# Designing a Minibinder Along a Tropomyosin Helix

How can a small protein grip a long helix? A helix offers no deep pocket, and its hydrophobic side chains lie close to charged ones, so covering the first kind means accommodating the second. That was the problem posed by our target, a tropomyosin sequence from the fungal family Mortierellaceae.

Target sequence: MEAFKKKLETTRAEADAALTRAETAERDLAAVKAEVAAKEEAALELQDKITRLEGELEVAENGDSDSKAKVRELELKAEELERRARALEQDNNALEAKVSEMEEKHIKVQEDLRGIMDMDV

The starting design, an 89-residue minibinder: SPELEALLAKPDGSRSTDELIRLSFLLGEHIGELRAAIFRNKQKEVEIPDQASDAKERAIEEAAGRPLTPEEQARHAAVKAAQREAILQ

The two are predicted to dock like this:
């Protein structure tokens, strides 16, 4: 009677221990599954952010290229206008030299006329 | 003018009084025409550098991605004023 009762208590204790191990294993598995799900969600969020940032970078690079093209066009326009201004300056220098030459000739003609007018004959 | 050139080509002392009077008139007229041409070119010389300076200013604004500061604008205006004064002397 006593040996049978002790065997029953031992069998019940082993069953309770196995149940406890099973419950612990189930909780541990659930915790690991929750952690994996959280990391998968975080990875997806980071991937979406990377995709958005790559799109924004492409738009910014295209805008920067357009601005550089506009700057180059404006610089070329300024250079051409400066060339035209230098050509006009050269033309004016030539015209001023011609004016000086003609003024010298005009003064000589006026002196010749004044000399004639000063003659008594 | 062919008449002016012909009278200028004559040797010194070979011109009649009437030729000297005519030459004096033609020289005065030609000098006036040349000075008018210089004046028109100087007006263009002021306009073209102003346009070139404005194109450079717009290029600087585009490269910066912002409007010029009041200090930058004042420097640009001072450069334009100095260029205009130098041309019109």

The binder laid its long second helix along the target, roughly from target S67 to L113, while its first helix touched target K105. Each variant was compared with the baseline, meaning the best design up to that point. All structures, and the effect of every swap, came from computed predictions and were not measured.

## 1. L23F/K56R

The swaps L23F/K56R were predicted to be beneficial, and this variant became the baseline. Near one end of the second helix, the binder's F23 met target V109, as leucine had, but with a broader side chain. Toward the other end, R56 preserved lysine's contact with target A78 and its salt bridge to target E82. The binder's L8 and L27 also reached target M102, so improved packing may explain the gain, though neither swap could be credited alone.

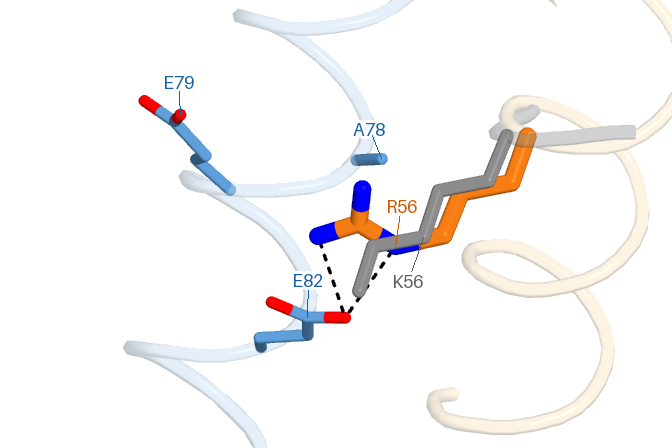
K56R near target A78, E79 and E82, with the old side chain in gray, the new one in orange and target residues in blue. Throughout, dashed lines are the polar contacts of just the one model drawn; some don't hold up in repeat predictions, and the text doesn't count them.

## 2. H30Y/A52I

Next came H30Y/A52I, which was expected to hurt. Both side chains reached further: Y30 added target K98 to its contact with M102, and I52 added target E82 to L81. Meanwhile, the binder's P49 left target A85, and its E62 traded a hydrogen bond to target S67 for a salt bridge to K70. These mixed changes offered no clear explanation.

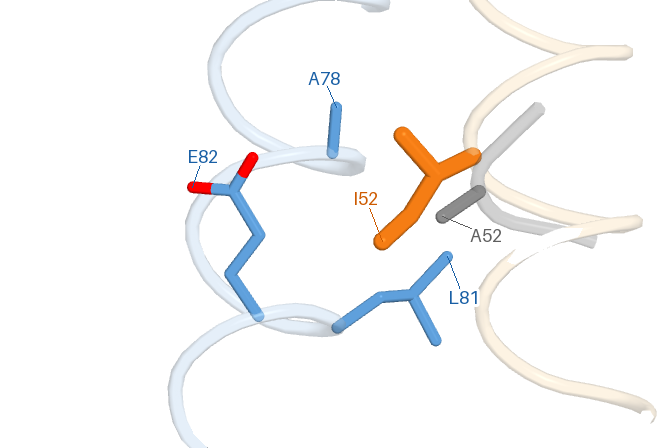
A52I beside target A78, L81 and E82.

## 3. L8M/I31K/R35V

Together, L8M/I31K/R35V were predicted to be deleterious. M8 kept leucine's partners, but K31 gave up target M102 and H106, resting against V99 and E103. V35 still touched target V99 but could not replace arginine's salt bridge to E103. Losing that bridge and putting a charge into a hydrophobic contact were both plausible costs.

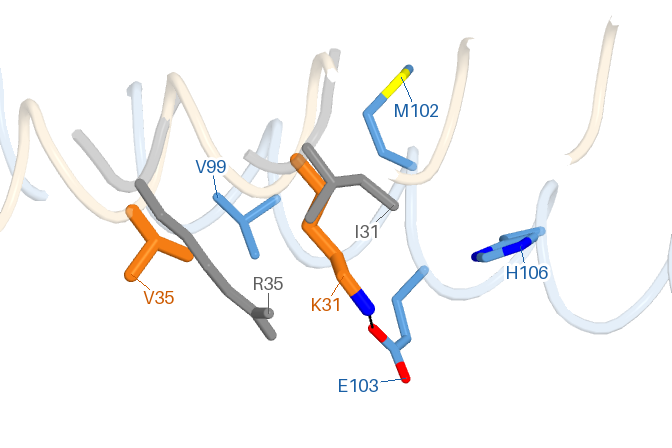
I31K and R35V with target V99, M102, E103 and H106.

## 4. R56A/E62N

Removing charges through R56A/E62N was expected to hurt. The short A56 had no lasting contact, leaving target A78 and the E82 salt bridge behind. N62 made a backbone hydrogen bond with target S67 but no longer lay against K70 and V71. Both swaps probably loosened this end of the interface.

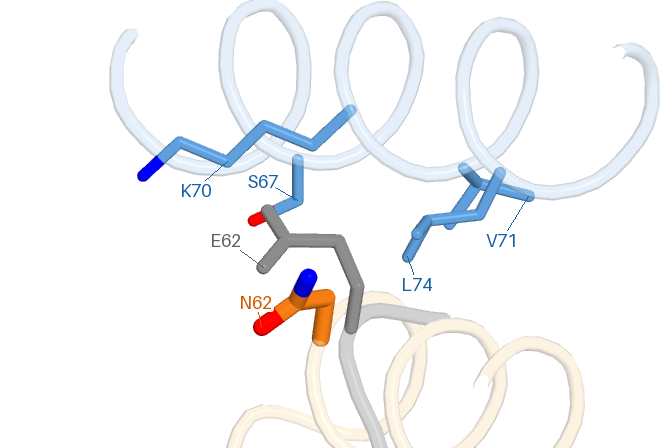
E62N near target S67, K70, V71 and L74.

## 5. L8H/E45R

For L8H/E45R, the predicted effect was deleterious. H8 retained target K105 but lost M102. R45 still lay against target L88 and E89, without glutamate's hydrogen bonds to N92 and the E89 backbone. We might have expected arginine to form a salt bridge with that neighboring glutamate, but none appeared.

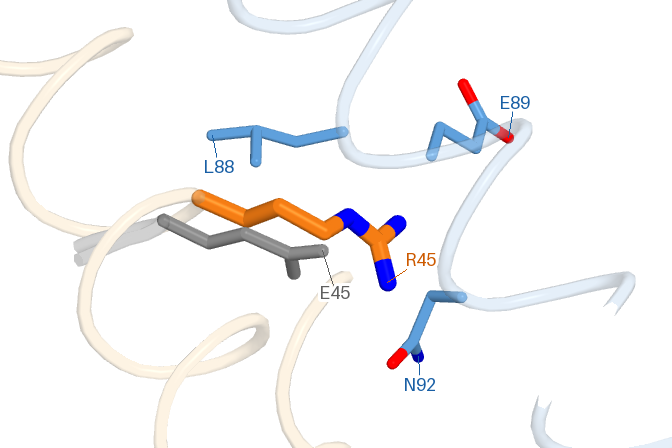
E45R facing target L88, E89 and N92.

## 6. F23L/I38F

The pair F23L/I38F was expected to hurt. The restored L23 kept target V109, although the binder's L8 lost target M102. In the middle of the helix, F38 met target N92 and L95, where isoleucine had met L95 and E96, and the binder shifted position. The ring may have been too bulky, but the reversion could also have contributed.

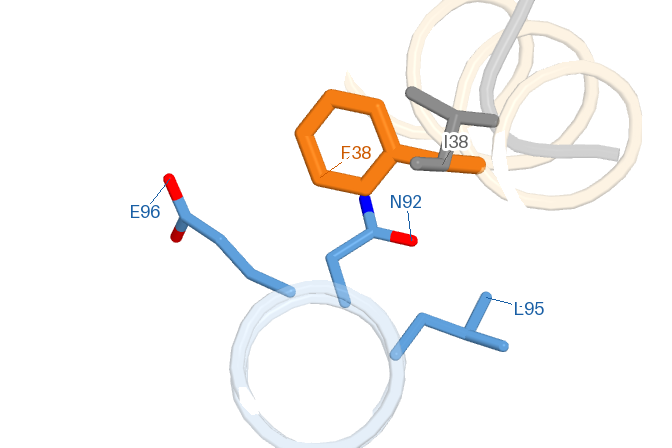
I38F near target N92, L95 and E96, with the old binder superimposed on the new pose.

## 7. R35E/K42R/A59T

The combination R35E/K42R/A59T was predicted to be deleterious. E35 placed a negative charge beside target E103, turning a salt bridge into a likely repulsion. R42 stayed on the fringe of the interface. T59 touched target V71 in place of L74, while the binder's E62 lost V71 and its hydrogen bond to target S67.

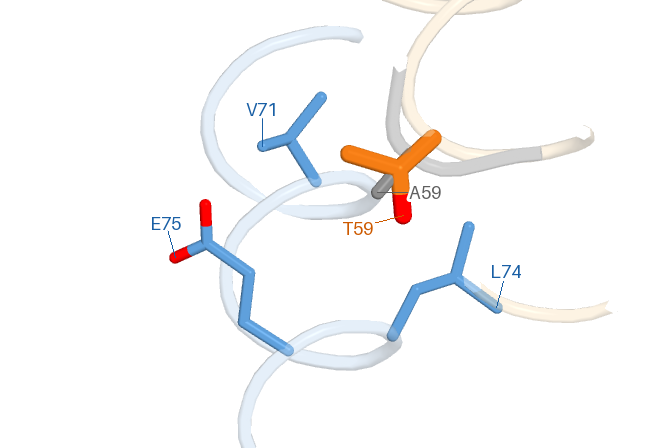
A59T among target V71, L74 and E75.

## 8. A37I/I48E/A55Q

Introducing A37I/I48E/A55Q was expected to hurt. I37 settled against target L95, but E48 exchanged hydrophobic contacts with target L81 and A85 for a salt bridge to R84, and Q55 lost target A78. The binder moved, and its R56 separated from target E82. The new contacts apparently did not repay those losses.

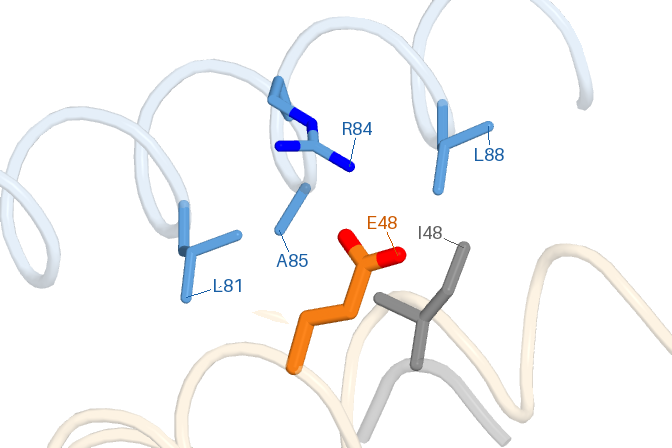
I48E with target L81, R84, A85 and L88.

## 9. L20W/S24I

L20W/S24I was predicted to be strongly deleterious. In the baseline, L20 lay against target D112 and L113, and S24 hydrogen-bonded to target H106. The variant could not be placed reliably, so its contacts were unknown. Crowding by tryptophan and loss of the serine hydroxyl were both possible causes.

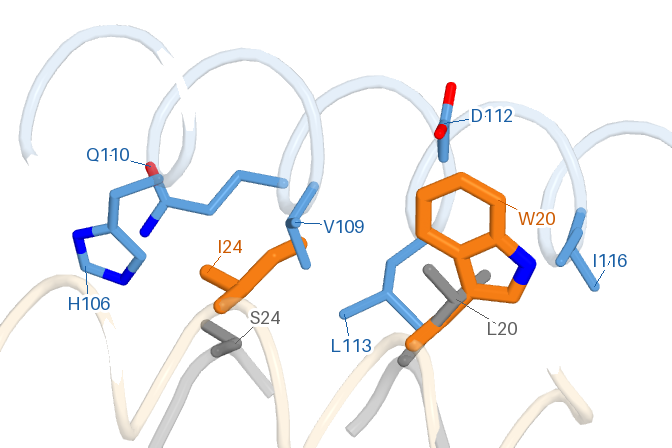
S24I and L20W overlaid on the earlier design's pose, near target H106, V109, D112 and L113.

## 10. F23A/K44R

With F23A/K44R, the change was expected to hurt. Both positions kept their partners, target V109 and L88 respectively, but the binder's L8 lost target M102 and K105. Recall that L8 also left M102 when F23 was replaced in variant 6. The ring may therefore have helped position the first helix.

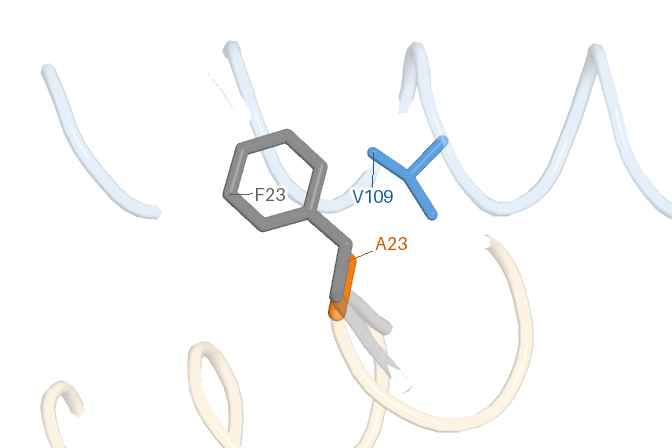
F23A opposite target V109.

## 11. H30Y/E45L/A52I

The swaps H30Y/E45L/A52I were expected to help, and all three entered the baseline. Y30 and I52 made the same contacts as in variant 2. L45 gave up glutamate's hydrogen bonds, kept target L88 and E89, and added A85.

This comparison was especially useful, because only E45L separated it from variant 2. In that background, leucine turned a predicted loss into a gain. It probably suited the nonpolar patch at target A85 and L88, while removing a negative charge near E89.

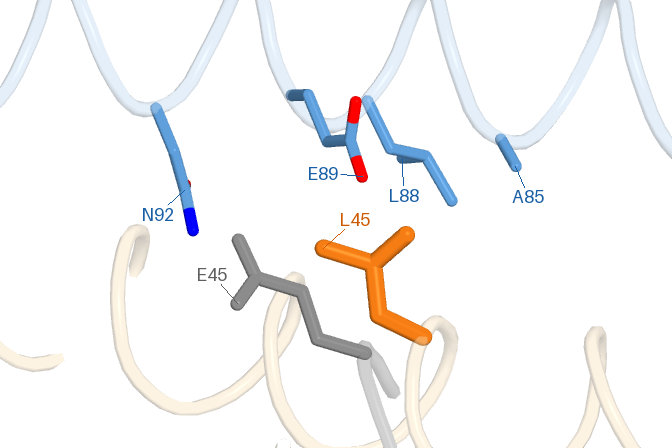
E45L beside target A85, L88, E89 and N92.

## 12. L8E/I21T/R35F

A strongly deleterious effect was predicted for L8E/I21T/R35F. E8 gained a salt bridge to target K105 but lost M102, and F35 forfeited the bridge to target E103. The whole arrangement shifted: T21, whose predecessor had grazed target L113, met target T11, while F35 touched target L29 and V99. These contacts with another stretch of the target did not appear to compensate.

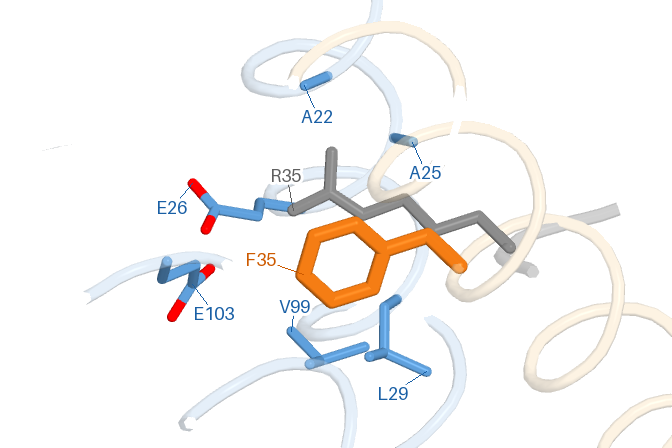
R35F near target L29, V99 and E103, with the old binder superimposed on the new pose.

## 13. D12W/L34I/R58K

D12W/L34I/R58K was expected to hurt. From a binder loop that had only brushed target K108, W12 reached K105, K108 and V109. I34 added target L95 to K98 and V99, and K58 kept target L74 without arginine's close approach to the positive K77. All of this looked favorable, so the contacts did not explain the result.

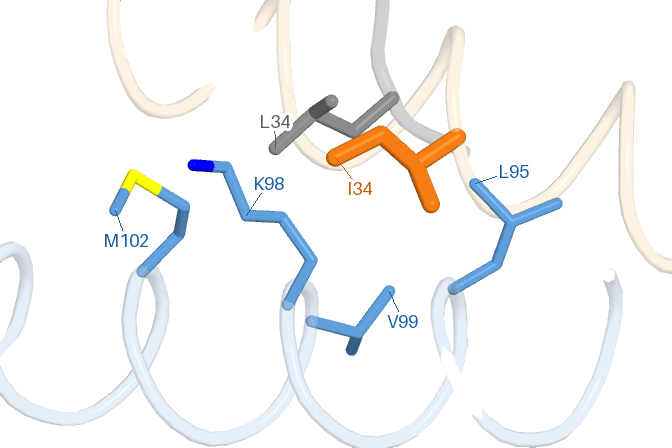
L34I among target L95, K98, V99 and M102.

## 14. K42Q/Q51F

The variant K42Q/Q51F was expected to hurt considerably. Q42 remained marginal near target N92, while F51 turned a glancing contact with target L81 into closer packing. Further along, however, the binder's R58 left target L74, and its E62 lost a hydrogen bond to target S67. Accommodating the ring may have disturbed that end, although the swaps were not tested separately.

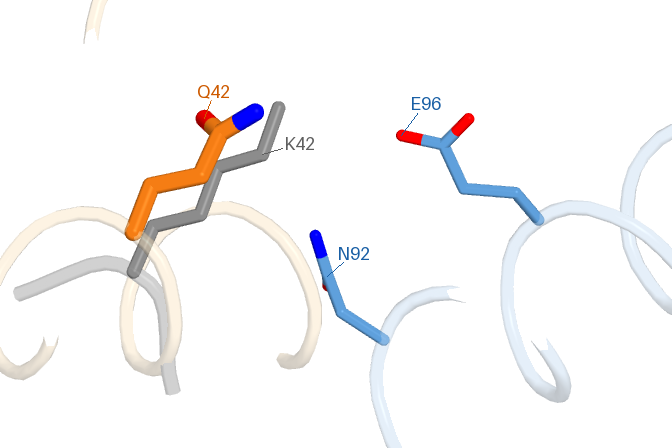
K42Q near target N92 and E96.

## 15. I52L/A64S

I52L/A64S was predicted to be strongly deleterious. L52 met target A78 and L81 instead of L81 and E82, while binder position 64 made no lasting contact before or after. The binder shifted, losing its salt bridge to target E82, R58's contact with target L74, and a hydrogen bond to target S67. Since leucine and isoleucine are isomers, branching may have mattered, but an indirect effect of S64 remained possible.

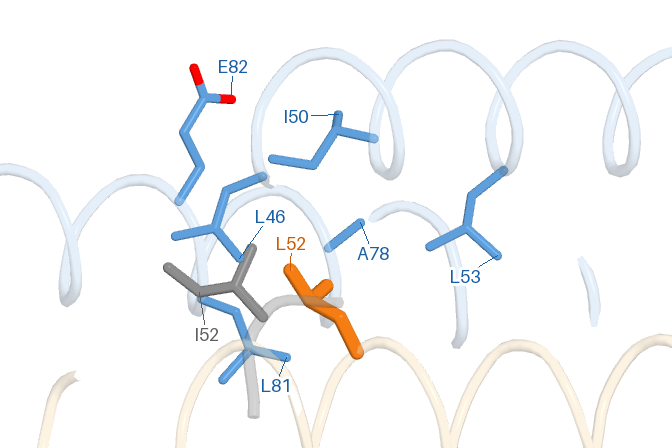
I52L with target A78, L81 and E82, along with target L46, I50 and L53.

## 16. I48V/E62V

The two valine swaps, I48V/E62V, were predicted to be neutral, and the baseline stayed as it was. V48 kept target L81 but lost R84 and A85. V62 lay against target S67, K70 and V71 without glutamate's hydrogen bonds. Set beside variant 4, this hinted that packing mattered more than hydrogen bonding at position 62, although the accompanying swaps differed.

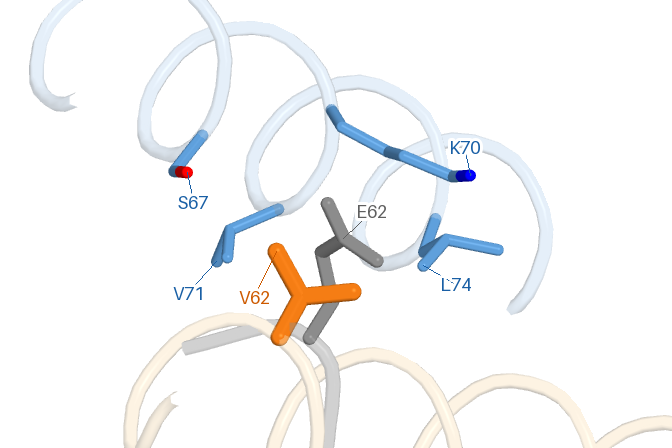
E62V beside target S67, K70, V71 and L74.

## 17. N41F/I52H/A63Q

N41F/I52H/A63Q was expected to hurt badly, and no reliable placement emerged. In the baseline, N41 hydrogen-bonded to target D91 and N92, I52 lay against target L81 and E82, and A63 skimmed target V71. Phenylalanine cannot supply those side-chain hydrogen bonds, and histidine is more polar than isoleucine, so either could have been costly.

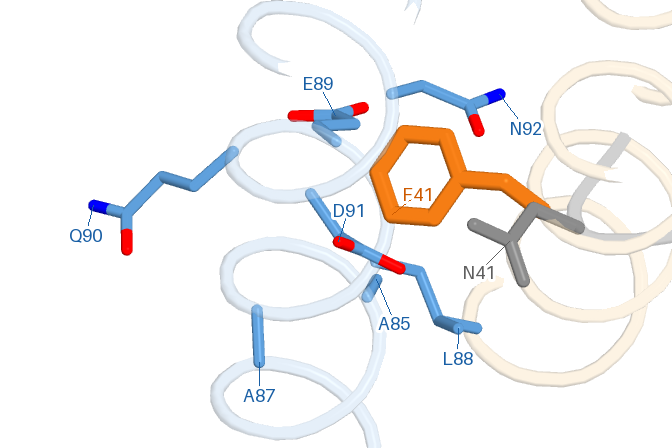
N41F overlaid on the earlier design's pose, near target L88, D91 and N92.

## 18. S24N/P49L

The pair S24N/P49L was predicted to be beneficial and was carried forward. N24 preserved serine's hydrogen bonding to target H106 and also reached V109 and L113, although the binder's L20 lost target D112. Neither proline nor leucine at binder position 49 held a steady contact here. Asparagine may have improved the fit, while removing proline may have regularized the helix.

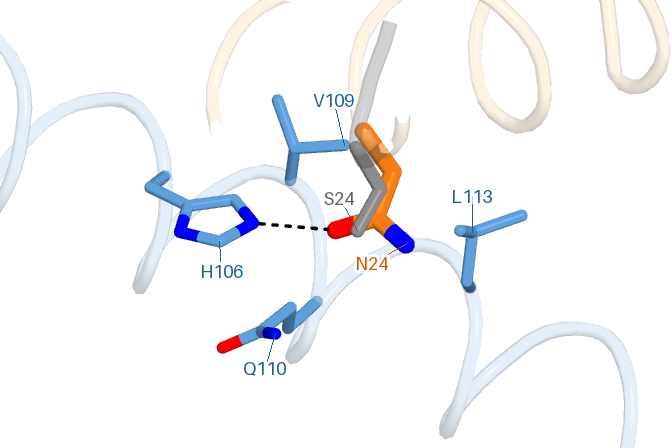
S24N with target H106, V109, Q110 and L113.

## What this target wants from a binder

Variant 18 was the best design overall, with a predicted interface far better than that of the start. It carried L23F/S24N/H30Y/E45L/P49L/A52I/K56R, and its complex was modelled with confidence.

Final sequence: SPELEALLAKPDGSRSTDELIRFNFLLGEYIGELRAAIFRNKQKLVEILDQISDARERAIEEAAGRPLTPEEQARHAAVKAAQREAILQ

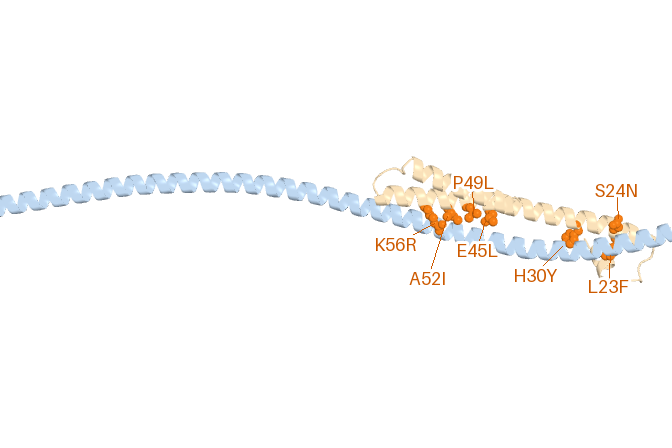
The final complex, with the target in pale blue, the binder in pale orange and side chains that differ from the start as orange spheres.

The predictions favored a long helix with a hydrophobic stripe matching the target's own. The binder's L20 and F23 covered target L113 and V109, and its L8, L27, Y30 and I31 gathered around target M102. Binder L34 and I38 met target V99 and L95, while binder L45, I48 and I52 covered the stretch around target A85 and L81. Leucine at position 45 had the most direct support.

Beside that stripe, the predictions favored polar side chains with specific partners: asparagines at binder positions 24 and 41 for target H106 and N92, and arginines at 35 and 56 for target E103 and E82. Binder position 62 appeared to accept either glutamate or valine against target K70 and V71.

The warnings were less certain, because the swaps came in groups. The predictions disfavored variants that broke those salt bridges, put charges at binder positions 8, 31 or 48, or made positions 24 or 41 nonpolar. They also argued for caution with large rings at 20, 38 and 51, and with replacing I52, even by a side chain as similar as leucine.